Side-chain substitutions in a minibinder against the thioester hydrolase YbgC

The covered surface of YbgC, a bacterial acyl-CoA thioester hydrolase, comprised an exposed strand edge, a neighbouring helix and the loops around them. A 69-residue minibinder paired its first strand with that edge and laid its first helix alongside. All structures and effects described here came from a prediction model, not from measurement, and real binding may differ.

Target sequence: MEIRVYYEDTDAGGVVYHSNYLKYFERGRTEYLRDRGFSVGEMARRGFVFPVVHLEIDYRAPALHDDLLRVETTVLEIKKSSLTFAHQVLRISDERLLVTGIVKLACVGPGMKPKRLPEEIIQVIKE

Starting binder: GKDYKEKQFKLYDKIFKLAVELFAIKNSDSFHLKLEFTPKVDDDGDLSFEAKAEAEYKGKIIKFTVKVQ

Here is the predicted structure of the unmutated complex.
């Protein structure tokens, strides 16, 4: 997935705000699931939501205004009530690895109670 | 569903700012964050999060806990 860095993403020095990488990761895993026929928006309407319960993020180098980024997303682990993704953010112009992340999401329902992942998600990821 | 995302984002942003202040992290410096988020729902049904954080910068590690409603 490709993302252009706009001024709205950056501080006055042209460096991407650190919190925006979390948004880039979210876009990456949302599109990862969409490409496999699975809508996070529809799951929310069905009462399934996916809060982050664990985050590891390694800031190696900043992305800058007008950079073209590639966000790569893979599944590291799928459990009954959780999904773990790995994310990488690379600058396309020089293939530099800028930021990495590991994100564990819990599947929960109303009241933030744990809920089993729908079987269709498990099937989609295994295929 | 965006309410929990906004709360986690605010909690992350607070943790980031604390790490920058405590370590005097310079703009463009590398560092590592590790966070565990625990959701909590009180008796009124209000959602909050507690985060246990570990920040590593130039071989030094700090650990702290932050809560936001």
């Amino acid at each position: 997935m490709e993302i252009r860095v706009y001024y709205e993403d950056t501080d006055a020095g042209g460096v991407v705000y650190h919190s925006n990488y979390l948004k880039y990761f979210e876009r990456g895993r949302t599109e990862y699931l969409r490409d496999r026929g699975f809508s996070v928006g529809e799951m929310a309407r069905r009462g399934f939501v996916f809060p982050v319960v664990h985050l590891e993020i390694d800031y190696r180098a900043p992305a800058l205004h007008d950079d073209l980024l590639r966000v790569e997303t893979t599944v590291l682990e799928i459990k009954k009530s959780s999904l773990t993704f790995a994310h990488q953010v690379l600058r396309i112009s020089d293939e530099r690895l800028l930021v990495t992340g590991i994100v564990k999401l819990a599947c929960v329902g109303p009241g933030m109670k744990p809920k089993r992942l729908p079987e269709e998600i498990i099937q989609v990821i295994k295929e | 569903g965006k309410d929990y995302k906004e709360k986690q984002f605010k909690l992350y942003d607070k943790i980031f700012k604390l790490a920058v202040e405590l370590f005097a992290i310079k703009n463009s410096d590398s560092f590592h964050l590790k966070l565990e988020f625990t959701p909590k729902v009180d008796d009124d049904g209000d959602l909050s999060f507690e985060a246990k954080a570990e920040a590593e910068y130039k071989g030094k590690i700090i650990k702290f806990t932050v809560k936001v409603q």

Each candidate was compared with its parent, the best design up to that point. Residues belong to the binder unless marked as the target's.

The first candidate was Q8->M + F31->G. Helical Q8 had hydrogen-bonded to the backbone of target V52, and F31, on the strand, had rested against target H18 and Y59. The pair was predicted to be a wash. Methionine lost the hydrogen bond, while glycine kept the backbone pairing. New contacts from loop residue N27 may have compensated.

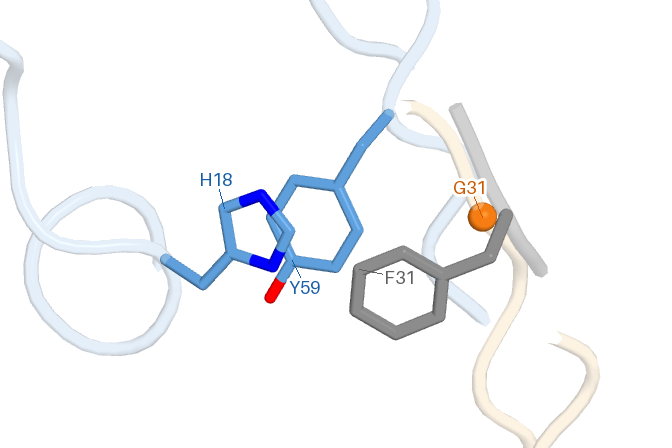
F31->G beside target H18 and Y59, with the old side chain gray, the new one orange and target residues blue. Each close-up shows one of several predicted models, with close polar atoms joined by dashes; the text counts only contacts that most of the models share.

H32->P + L33->I altered two strand residues that had hydrogen-bonded to the backbone of target I57. On this prediction, binding would be far weaker. I33 kept its backbone bond but lost its packing, and P32 only grazed the target. Proline, which suits strands poorly, was the likelier cause.

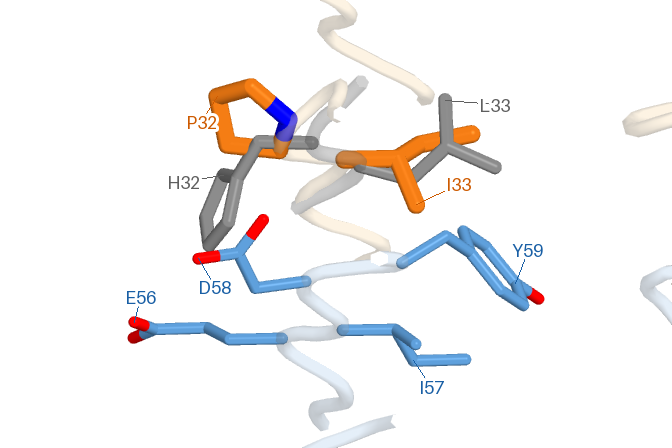
H32->P + L33->I along target E56 to Y59.

In F16->H + H32->R + K40->S, helical F16 had leaned on target H18, H32 had bonded to target I57, and K40 had made no steady contact. The model marked this candidate as binding better, and it became the parent. H16 hydrogen-bonded to target H18 and touched target Y59, while R32 formed a salt bridge with target D58. Either polar pairing could have contributed.

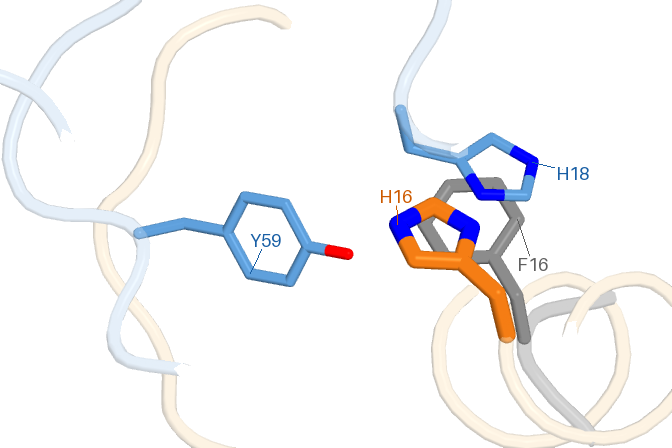
F16->H near target H18 and Y59.

Y12->Q removed a helical ring that had contacted target H18, S19, L22 and L55 and hydrogen-bonded to target Y59. The substitution seemed neutral for predicted binding. Glutamine retained only target L22, but D13 and H16 found different hydrogen-bond partners, perhaps absorbing the loss.

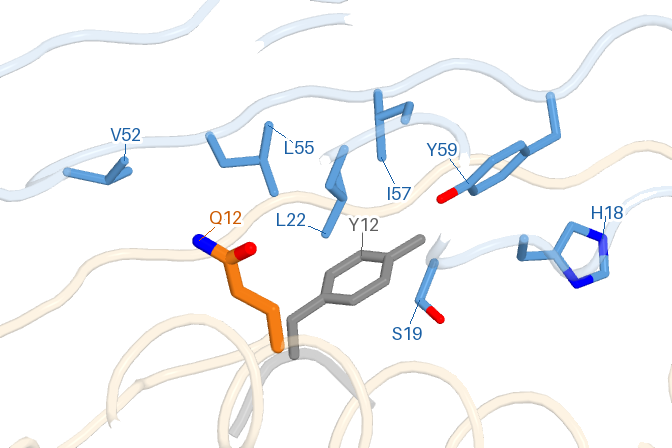
Y12->Q among target H18, S19, L22, L55 and Y59.

Q8->I + E36->V replaced the hydrogen-bond partners of the target's V52 backbone and H54, respectively. In silico, affinity declined relative to the parent. Both new side chains made only marginal contact, and Y4 slipped off target V49 and F50. The loss of two polar anchors together probably mattered.

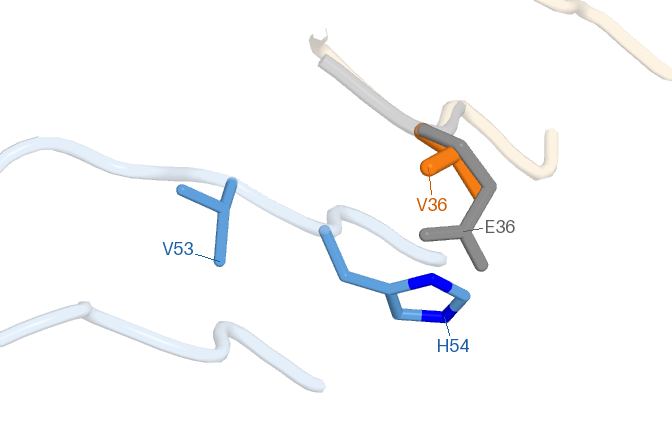
E36->V beside target V53 and H54.

N27->Y + L33->I changed residues lying against target V15 and I57, respectively. Binding was expected to be on par with the parent's. Both contacts survived, suggesting that the replacements filled similar roles, although R32 lost its salt bridge.

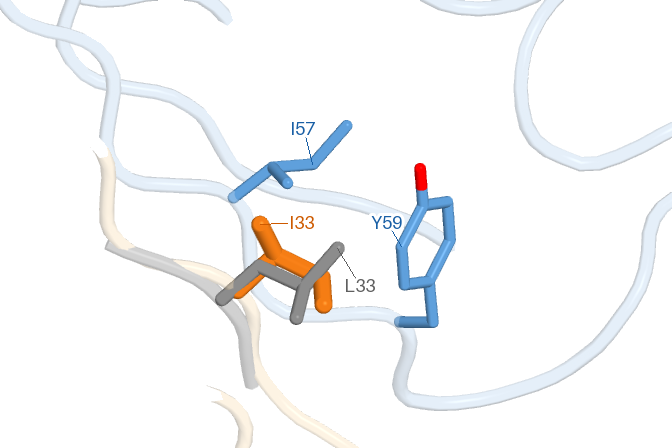
L33->I near target I57 and Y59.

In F31->Y + L33->I + V41->L, the first two strand residues had paired with target Y59 and I57, and V41 had brushed target G111 and M112. The likely effect on binding was negligible. Some packing disappeared, but both backbone pairings held, which may have sufficed.

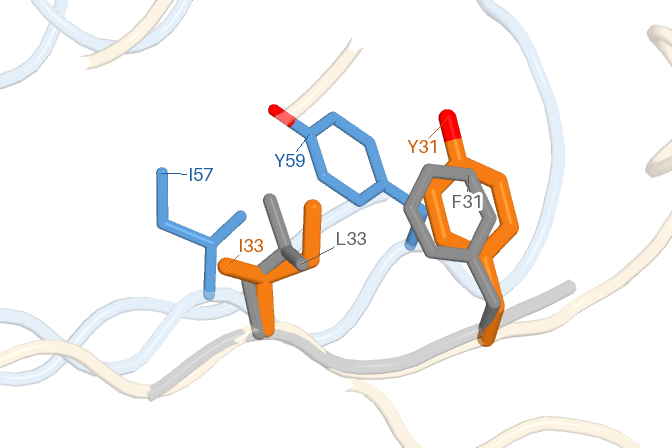
F31->Y + L33->I against target I57 and Y59.

L35->A shortened a strand residue that had met target L55 through both backbone and side chain. By the prediction, binding would be stronger, and the substitution was carried forward. Alanine kept only the backbone bond, while Y12 gained target V52 and gave up other contacts. The helix may have settled differently, but the contacts did not clearly explain the gain.

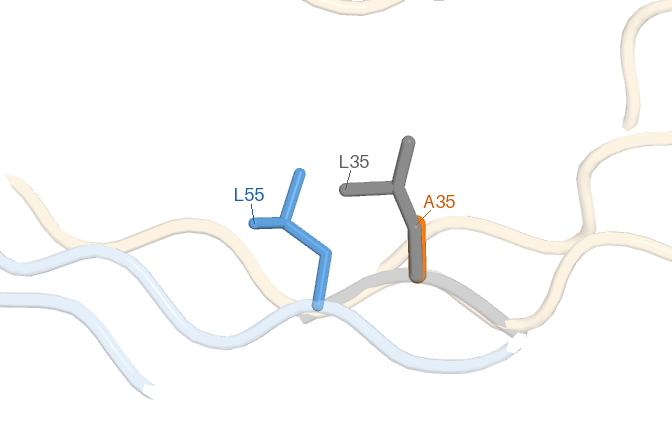
L35->A opposite target L55.

K5->R exchanged a helical lysine that had formed a salt bridge with target E26, close to the like charge of target R29. The candidate was modelled as binding no differently. Arginine preserved the bridge, so charge probably counted for more than shape.

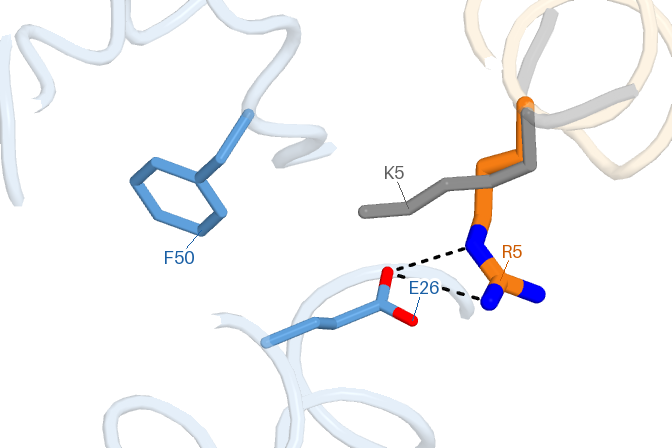
K5->R near target E26 and F50.

In V20->H + F37->I, helical V20 had scarcely reached target H18, while F37, on the strand, had covered target V52, V53 and L55. The pair appeared to help predicted binding and gave the next parent. H20 packed against and hydrogen-bonded to target H18, and I37 kept the ring's partners. The added bond and isoleucine's preference for strands were both plausible causes, and could not be separated.

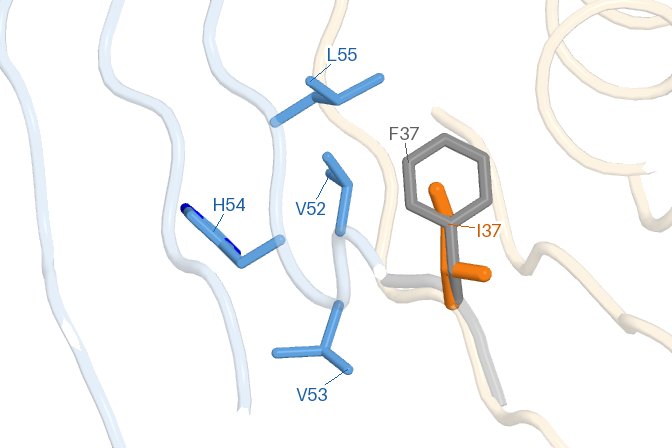
F37->I along target V52 to L55.

Y4->A + K5->R altered the start of the helix, where Y4 had contacted target V49, F50, P51 and M112, and K5 had paired with target E26. Computed affinity was level with the parent's. The salt bridge persisted, but alanine lost nearly all the ring's contacts. Why this cost so little was unclear.

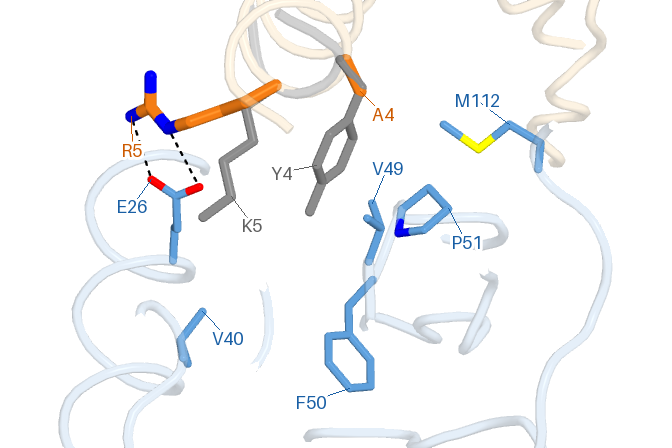
Y4->A + K5->R with target E26, V49, F50, P51 and M112.

D29->W + L33->R replaced a loop residue and a strand residue whose backbones had bonded to target H18 and I57, respectively. Binding was expected to be far weaker than the parent's. Tryptophan spread across target H18, Y21, Y59, A61, P62 and V99, and arginine hydrogen-bonded to target Y59, which lost its bond to H16. Bulk in the loop, or a charge in a formerly nonpolar site, may have outweighed the added contacts.

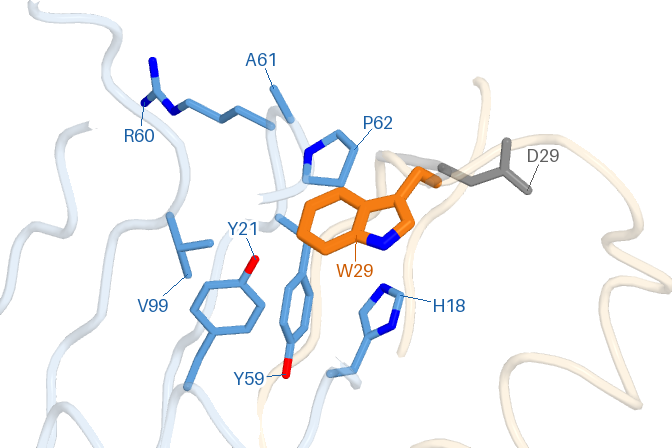
D29->W among target H18, Y21, Y59, A61, P62 and V99.

In N27->Q + D29->N + R32->S, N27 had engaged target D11 and V15 through H18, D29 had bonded to target H18, and R32 had paired with target D58. The set was likely a wash for binding. Both amides kept the loop attached to target H18, whereas serine gave up the salt bridge, which therefore looked dispensable.

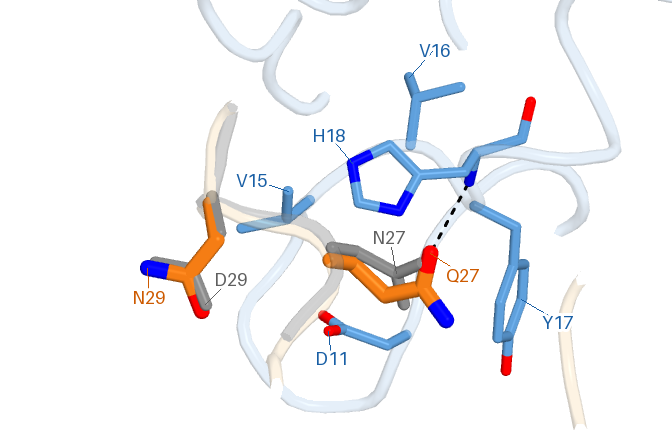
N27->Q + D29->N near target D11, V15, Y17 and H18.

A35->I enlarged a residue that had only paired its backbone with target L55. On this prediction, binding would be no different. Isoleucine gained packing against target L55 as I37 lost it, suggesting that the two neighbours competed for one surface.

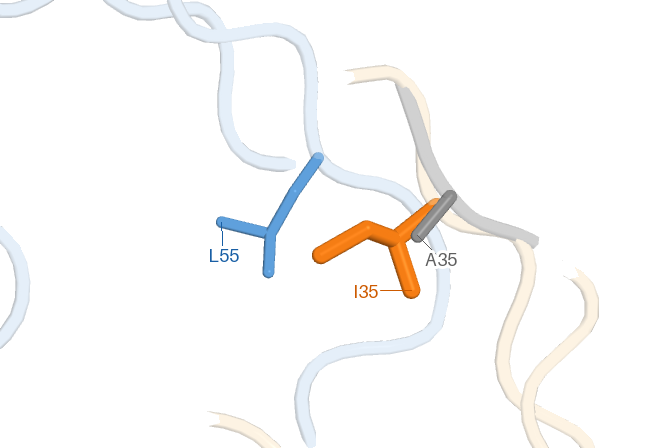
A35->I opposite target L55.

In Q8->F + N27->S + F31->H, Q8 had bonded to the backbone of target V52, N27 to target D11 and H18, and F31 had lain against target H18 and Y59. The model marked the candidate as binding worse. H31 held on to target Y59 and F8 touched target L22 and V52, but the hydrogen bonds of positions 8 and 27 vanished. Those losses, with Y4 leaving target V49 and F50, offered a likely explanation.

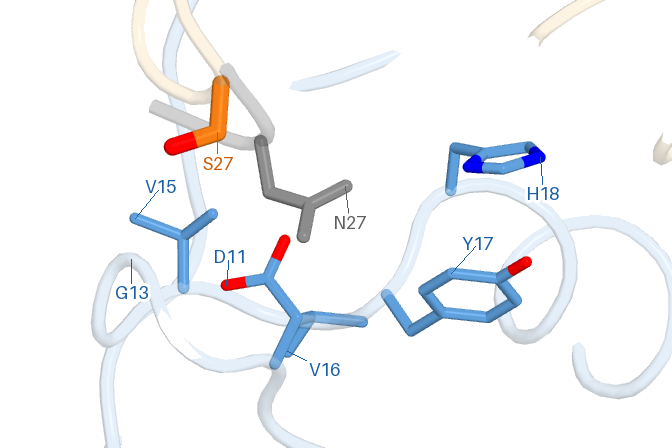
N27->S near target D11, V15, Y17 and H18.

In F9->I + K26->L + L47->I, helical F9 had covered target L22, K23 and E26, loop residue K26 had skimmed target H18, and L47, on the second strand, had met target M112. Predicted binding seemed unaffected. I47 kept its contact and L26 stayed marginal, while I9 lost most of the ring's packing, which was apparently not essential.

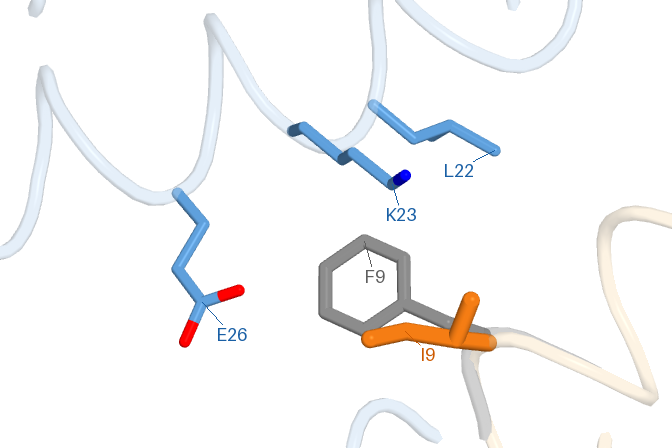
F9->I beside target L22, K23 and E26.

The best design carried F16->H + V20->H + H32->R + L35->A + F37->I + K40->S. It was predicted to bind far better than the starting binder, with a confidently modelled interface.

Final binder: GKDYKEKQFKLYDKIHKLAHELFAIKNSDSFRLKAEITPSVDDDGDLSFEAKAEAEYKGKIIKFTVKVQ

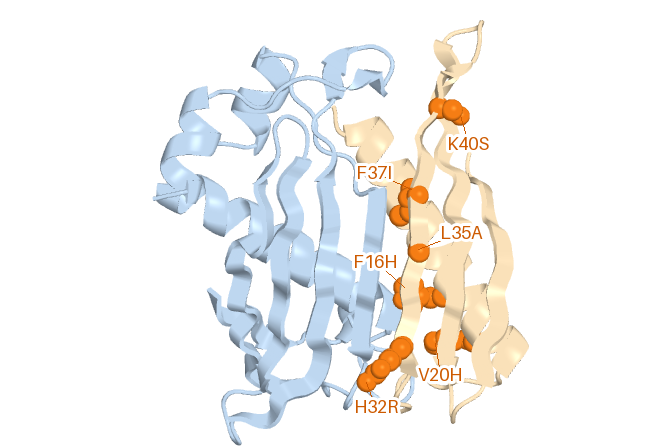
The whole final complex, with the target pale blue, the binder pale orange and side chains that differ from the start as orange spheres.

Overall, the predictions favored a strand whose backbone at positions 31, 33, 35 and 37 paired with target Y59, I57, L55 and V53. Nonpolar side chains suited it: leucine or isoleucine at 33, alanine or isoleucine at 35, and isoleucine at 37. Around target H18 they favored hydrogen-bonding groups, with histidines at 16 and 20 and an amide at 27, although neither histidine was tested alone. Q8 and E36 supplied further polar anchors, and either lysine or arginine at 5 matched target E26.

The rings at 4, 9 and 12 and the salt bridge at 32 were replaceable in separate candidates. The predictions disfavored combinations that stripped hydrogen bonds from position 8 along with 27 or 36, and most strongly those that put proline at 32 in the pairing strand, or tryptophan at 29 together with arginine at 33.